The starting design is a nanobody that lies against a largely helical surface of its target, a bacterial addiction module antidote protein.

Target sequence: MKDRAHDEAMAEVFRKDPAYAVELLNSILEDGDQGELLIALRQMTKAFGGVPKVAEKANLNHTQLYRTLSEEGNPAVSSLSAILRVMGLRLAVQPIQTPTAH

Starting nanobody: QLQLVESGGGLVQPGGSLRLSCEASGFTVSDVIMGWYRQAPGKQRELVAFILPRGLTVYADSVKGRFTISRDNAKNTVYLQMNSLRPEDTAIYYCATADPRAFLRGSDDGYWGKGTPVTVSS

A model of the two together, with the target as the first chain:
């Protein structure tokens, strides 16, 4: 069901519901699923003006950012952090076990 | 045990209006992404609109300004108000849900209703 209308819809979600974006990213990062992380980063990059604009604001090379976000990409932590900061987000660590009422 | 039941489809003239309903059971509609999709004969199913748990609504470009998705949490029901209908809106309309990760991938993994047909014709 993924198509261009879907990608545009996801970009709107990332722009207008940042709490949803944070919850989604944290869920992906919990599993360490790099494929879904790259999908999310590509959609968020579209939401923030595309690769040229995001690369410029993150002070990253445009060509390298395209490669980093590709299906075969493997973003360094510094690149991931710089990209997220353009989007108003930062990486943080949490204890693995979150207390649930006991 | 999860079920989605669509209703409200029918035959309508161009420029007319219809309101589709989707009653959910087995889960709470405000806890998940709820969406409307449509499929015309011989075409792939396409996204029409969806509503997020916090209430953000998103629309396909082809229906913006004409269609409105909403929900009534007391009735556990999602609606699609379709105004200014055109012949190209003719399709079977499906209510569906998916978890956020499946939705990110564009996956069809969620639960789907059986659909309600809409025909826009003179």
């Amino acid at each position: 069901m993924k198509d261009r209308a879907h990608d545009e819809a996801m970009a709107e979600v990332f722009r207008k519901d940042p709490a949803y974006a944070v919850e989604l990213l944290n869920s992906i990062l919990e599993d360490g699923d790099q494929g879904e992380l790259l999908i999310a980063l590509r959609q968020m990059t579209k939401a923030f003006g595309g690769v040229p604009k995001v690369a410029e604001k993150a002070n990253l090379n445009h060509t390298q950012l395209y490669r980093t976000l590709s299906e075969e990409g493997n973003p360094a932590v510094s690149s991931l952090s710089a990209i997220l900061r353009v989007m108003g987000l930062r990486l943080a660590v949490q204890p693995i076990q979150t207390p649930t009422a006991h | 045990q999860l079920q989605l039941v669509e209703s409200g489809g029918g035959l309508v003239q161009p420029g007319g209006s219809l309101r589709l309903s989707c009653e959910a059971s087995g889960f709470t509609v405000s806890d998940v992404i709820m969406g409307w999709y449509r499929q015309a004969p011989g075409k792939q199913r396409e996204l029409v609109a969806f509503i997020l748990p916090r209430g953000l609504t998103v629309y396909a470009d082809s229906v913006k300004g004409r269609f409105t998705i909403s929900r009534d949490n007391a009735k556990n029901t999602v609606y699609l108000q379709m105004n200014s209908l055109r012949p190209e809106d003719t399709a079977i309309y499906y209510c569906a849900t998916a978890d956020p990760r499946a939705f990110l991938r564009g996956s069809d993994d969620g639960y789907w209703g059986k659909g309600t047909p809409v025909t826009v014709s003179s």

Numbering runs sequentially along each chain, without an antibody scheme. The binder's CDR2 loop covers the target from Ala9 to Glu23. Its CDR3 loop reaches the target's N-terminus, the nonpolar Leu24, Ile28, Ile39 and Ala40, and the acidic Asp31 and Glu36. All structures and outcomes here are computed, not measured. Each round makes one or more swaps in the baseline, the best binder so far.

Is the Phe50Arg variant predicted to retain less affinity for the target than the baseline? Yes, it retains less. In CDR2, Phe50 rests on target Ala9 and Val13, whereas arginine finds no lasting partner. CDR3 gains backbone hydrogen bonds to target His6, but binder Ile33 leaves target Tyr20. A charge probably suits this nonpolar patch poorly.

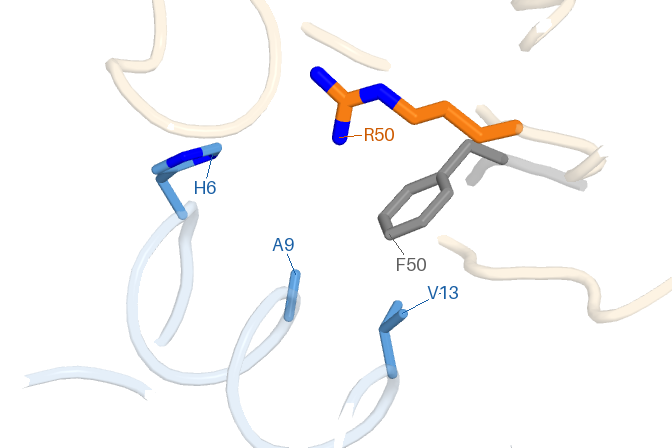
Phe50Arg beside target His6, Ala9 and Val13, with the old side chain gray, the new one orange and target residues blue. Dashes in these pictures mark polar contacts in a single prediction; the discussion ignores those that don't recur across predictions.

Is the variant with Leu56Phe, Arg101Asn and Gly106Gln a weaker or stronger partner? Far weaker, the prediction says. In the baseline, Leu56 touches target Val13 and Lys16, Arg101 forms salt bridges with target Asp31 and Glu36, and Gly106 bonds to the target's N-terminal backbone. The variant cannot be placed reliably, and no single swap can be blamed.

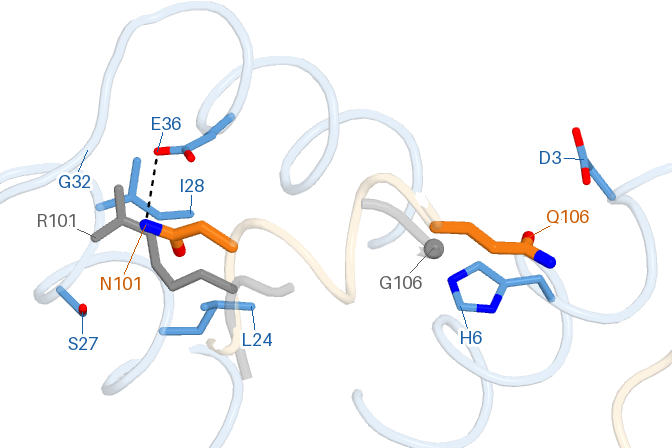
Arg101Asn and Gly106Gln with target His6, Ser27, Ile28 and Glu36.

Is the Leu56Val variant expected to bind worse? No, about equally. The shorter CDR2 side chain keeps target Lys16 and trades Val13 for Asp17, while binder Val58 picks up target Val13. That redistribution may explain the tolerance. The baseline keeps leucine.

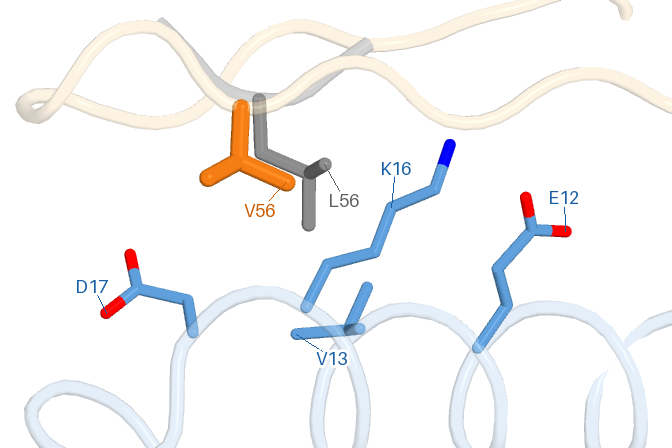
Leu56Val with target Glu12, Val13, Lys16 and Asp17.

Does combining Val58Asn, Asp99Thr and Phe103Leu leave less predicted affinity? No, this variant holds more, and it becomes the baseline. In CDR2, Asn58 keeps target Ala9 but no longer leans on Glu12. In CDR3, position 99 has no lasting contact before or after, and Leu103 keeps target Met10 and the backbone hydrogen bond to target His6, though it stops packing against that histidine. These contacts do not explain the gain, and the swaps share the credit.

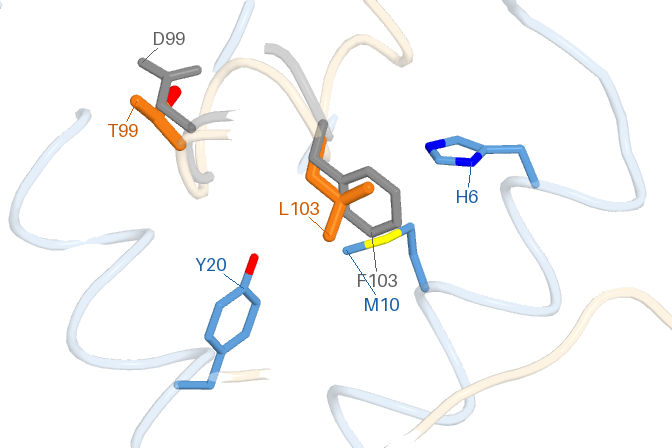
Phe103Leu and Asp99Thr with target His6, Met10 and Tyr20.

Do Ile33Val, Arg54Met and Gly106Phe make a weaker or stronger partner? Much weaker, as modelled, with no dependable placement. Beforehand, Ile33 in CDR1 touches target Tyr20, Arg54 in CDR2 pairs with target Asp17 and Glu23, and Gly106 bonds to the backbone of target Met1. Lost charge pairing or added bulk could each matter, but this round cannot separate them.

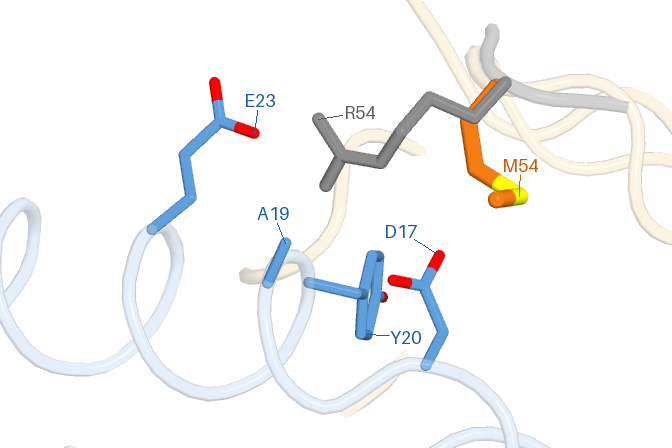
Arg54Met with target Asp17, Ala19, Tyr20 and Glu23.

Is the variant with Asn58Val, Leu103Pro and Ser107Gly going to bind worse? Yes, far worse by prediction. Val58 adds target Val13 to its Ala9 contact, Pro103 stays by target His6 and Met10, and Gly107 gives up only a glancing touch on target Met1. So little is lost that the contacts offer no explanation. Proline and glycine may change the shapes CDR3 prefers.

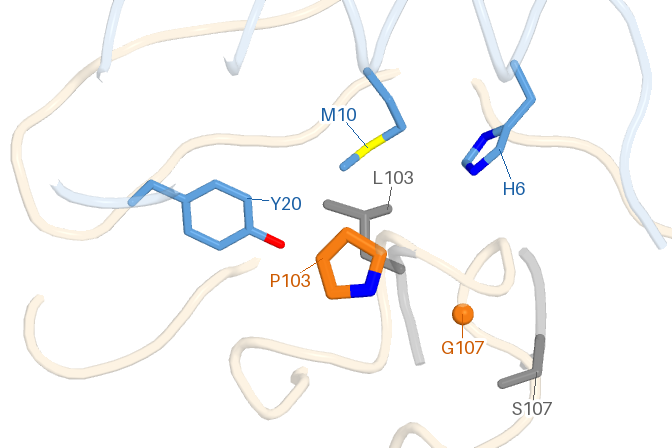
Leu103Pro and Ser107Gly with target His6, Met10 and Tyr20.

Does the Phe50Trp variant retain less computed affinity than the baseline? Yes, far less. Phe50 touches target Val13, and tryptophan reaches Ala9 and Met10 as well, while binder Asn58 loses target Ala9. The larger ring may crowd its neighbours, so wider contact need not mean a better fit.

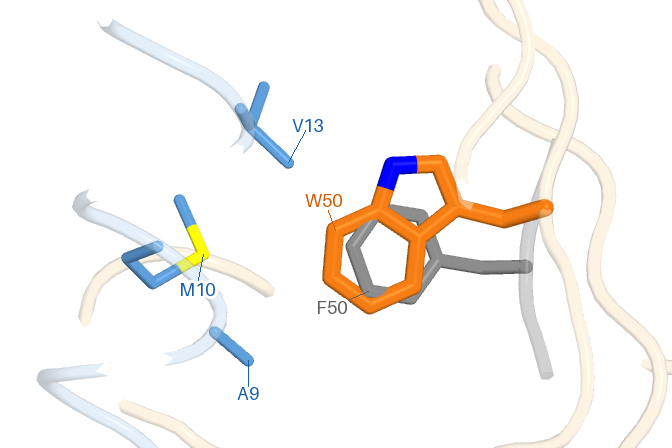
Phe50Trp with target Ala9, Met10 and Val13.

Is the Leu104Asp variant a weaker or stronger partner? Far weaker, it appears from the model, which finds no reliable bound arrangement. Leu104 in CDR3 lies against target Glu36, Ile39 and Ala40. Aspartate would bring a negative charge to nonpolar groups and another acid, probably paying both to shed water and to overcome repulsion.

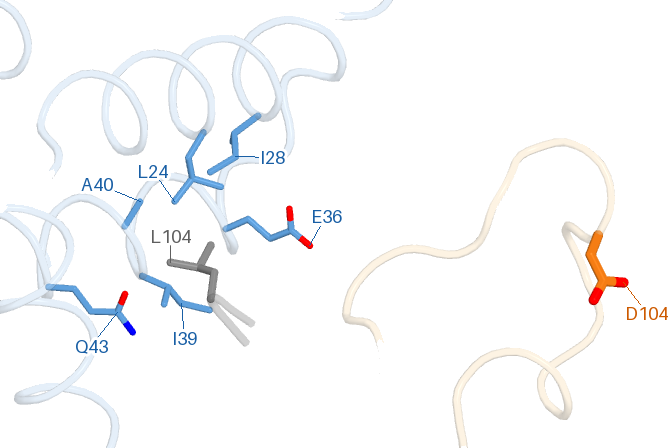
Leu104Asp laid onto the earlier design's pose, with target Glu36, Ile39, Ala40 and Gln43.

Are Asp31Gly, Leu103Phe and Leu104Pro together expected to worsen binding? Yes, greatly, and the variant's position is uncertain. The binder's own Asp31, in CDR1, has no lasting target contact, and Phe103 restores a residue that once sat on target His6 and Met10. Proline is a plausible suspect, since it removes the leucine lying on target Ile39 and Ala40 and restricts the backbone, but its effect is not isolated.

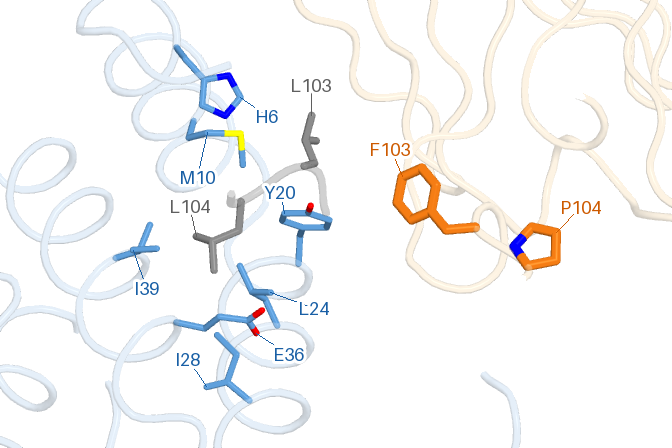
Leu104Pro and Leu103Phe laid onto the earlier design's pose, with target His6, Met10, Leu24 and Ile39.

Does the Gly106Thr variant keep less predicted affinity? Yes, much less. Threonine touches target His6, and its CDR3 neighbours gain packing, but the backbone hydrogen bond to target Met1 disappears. Glycine probably permits a turn or close approach that a branched side chain hinders.

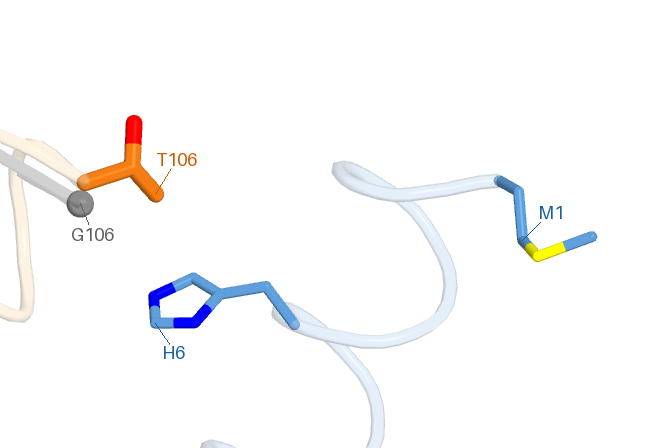
Gly106Thr with target Met1 and His6.

Is the Arg101His variant a weaker or stronger partner? Far weaker in the prediction, with no trustworthy placement. Arg101 hydrogen-bonds to target Ser27, lies along Ile28 and pairs with Asp31 and Glu36. Histidine is shorter and mostly neutral, so it likely cannot sustain that network.

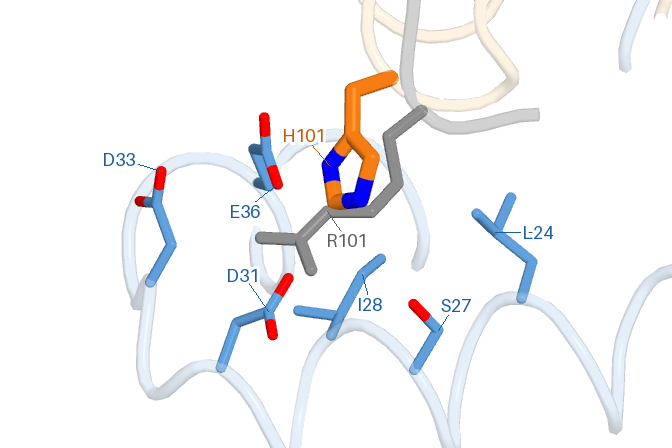
Arg101His with target Ser27, Ile28, Asp31 and Glu36.

Is the Leu52His variant going to bind worse? Yes, far worse, as computed. Leu52 in CDR2 sits against target Tyr20, whereas histidine only grazes target Asp17. Binder Leu56 also shifts from target Val13 to Asp17. A polar ring seems a poor substitute for leucine's nonpolar packing.

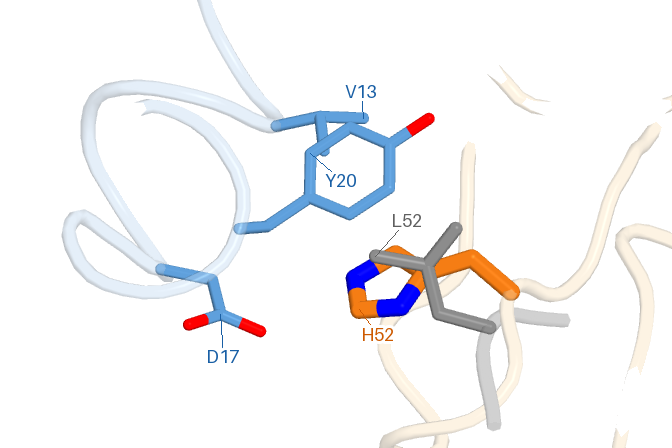
Leu52His with target Val13, Asp17 and Tyr20.

Does the variant with Phe50Arg, Leu52Ile and Arg101Glu retain less modelled affinity? Yes, far less, and it cannot be positioned with confidence. The first two swaps alter residues resting on target Val13 and Tyr20, and the third reverses the charge facing target Asp31 and Glu36. Repulsion is plausible, although Phe50Arg is also unfavorable alone in the starting design.

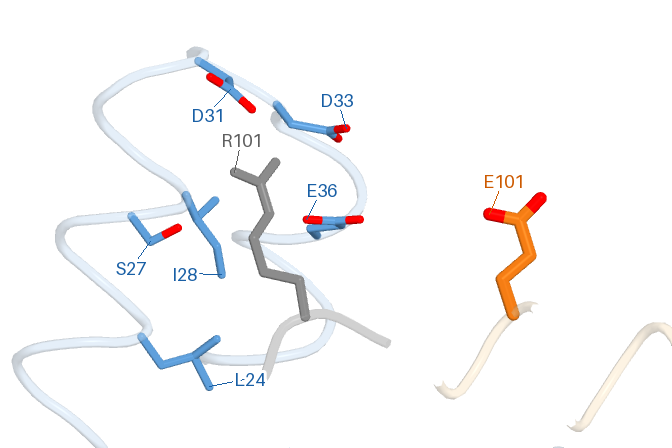
Arg101Glu laid onto the earlier design's pose, with target Ser27, Asp31, Asp33 and Glu36.

Is the Leu104Trp variant a weaker or stronger partner? Stronger, the prediction suggests, and it becomes the baseline. Tryptophan keeps leucine's packing with target Glu36, Ile39 and Ala40 and extends to Met10, Leu24, Ile28 and Gln43. It hydrogen-bonds to target Gln43, while its backbone bonds to target His6 and Tyr20. Filling this broad, mostly nonpolar site between helices apparently outweighs losses elsewhere, including the salt bridge from binder Arg54 to target Glu23.

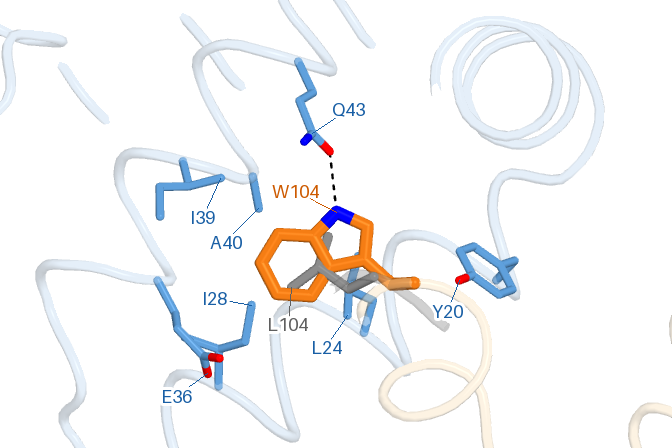
Leu104Trp with target Tyr20, Leu24, Ile28, Ile39 and Gln43.

Is the Pro100Lys variant expected to bind worse? Yes, much worse. Pro100 in CDR3 rests on target Tyr20, Glu23 and Leu24. Lysine loses Leu24 but forms a salt bridge with Glu23, as does binder Arg54. The new charge pairs apparently cannot replace proline's packing or its stiffening of the loop.

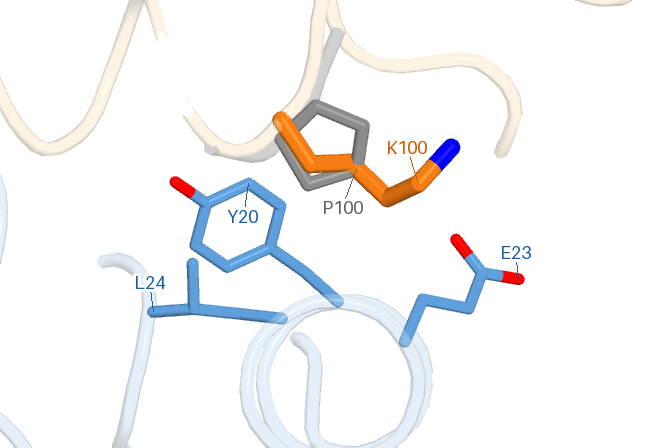
Pro100Lys with target Tyr20, Glu23 and Leu24.

Do Leu52Val, Leu103Gly and Arg105Tyr leave less predicted affinity? Yes, far less, with no reliable bound structure. In the baseline, Leu52 covers target Val13, Asp17 and Tyr20, Leu103 covers target Met10 and Tyr20, and Arg105 pairs with target Glu36. Trimming the leucines and removing the charge could all contribute.

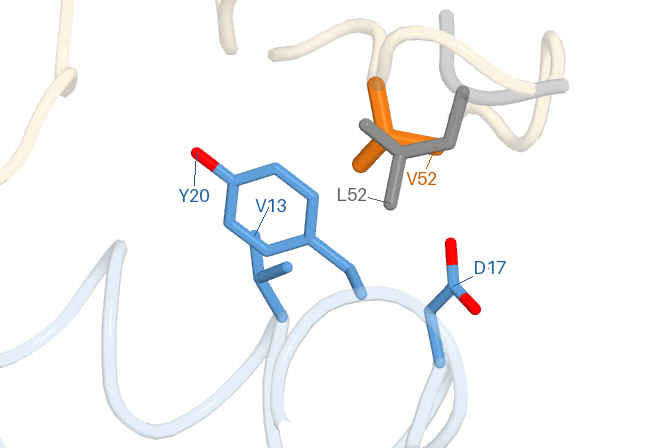
Leu52Val with target Val13, Asp17 and Tyr20.

Is the Trp104Phe variant a weaker or stronger partner? Apparently neither, as modelled. Phenylalanine keeps target Leu24, Ile39 and Ala40 and adds Phe14, while its losses include Met10, Ile28 and the hydrogen bond to Gln43. This suggests that aromatic bulk matters more than that bond. Tryptophan stays.

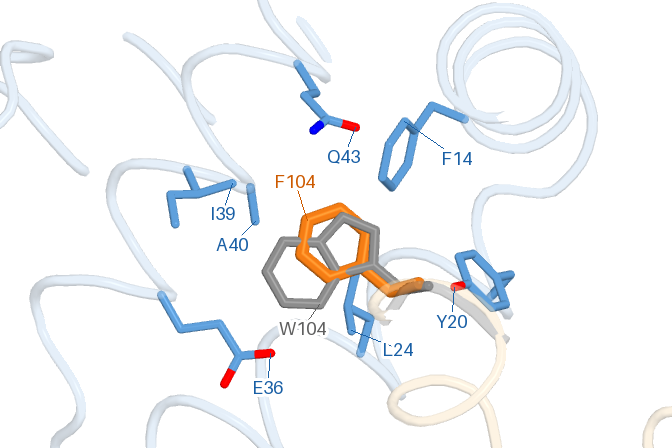
Trp104Phe with target Phe14, Leu24, Ile39, Ala40 and Gln43.

The best design overall carries Val58Asn, Asp99Thr, Phe103Leu and Leu104Trp. It is predicted to bind far better than the start, and its interface is modelled with confidence.

Final sequence: QLQLVESGGGLVQPGGSLRLSCEASGFTVSDVIMGWYRQAPGKQRELVAFILPRGLTNYADSVKGRFTISRDNAKNTVYLQMNSLRPEDTAIYYCATATPRALWRGSDDGYWGKGTPVTVSS

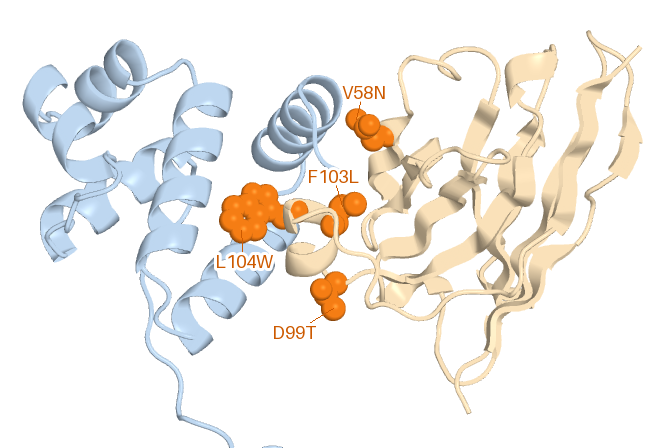
The whole final complex, with the target pale blue, the binder pale orange and side chains that differ from the start as orange spheres.

For this target, the predictions favor a binder whose CDR3 sets an aromatic residue at 104 against target Leu24, Ile39 and Ala40, and a long, positive arginine at 101 beside target Ser27, Asp31 and Glu36. They favor keeping the binder's Pro100 and Gly106, probably in part for loop shape. Binder Asn58, Thr99 and Leu103 are supported only as a group, and Arg105, which pairs with target Glu36, is never tested alone.

In CDR2, they favor nonpolar side chains of fitting size, Phe50 and Leu52, over target Val13 and Tyr20, with either leucine or valine at 56. They disfavor charge at 50 or 104, a larger ring at 50, histidine at 52 or 101, and swaps that gain contacts at the expense of CDR3's proline or glycine.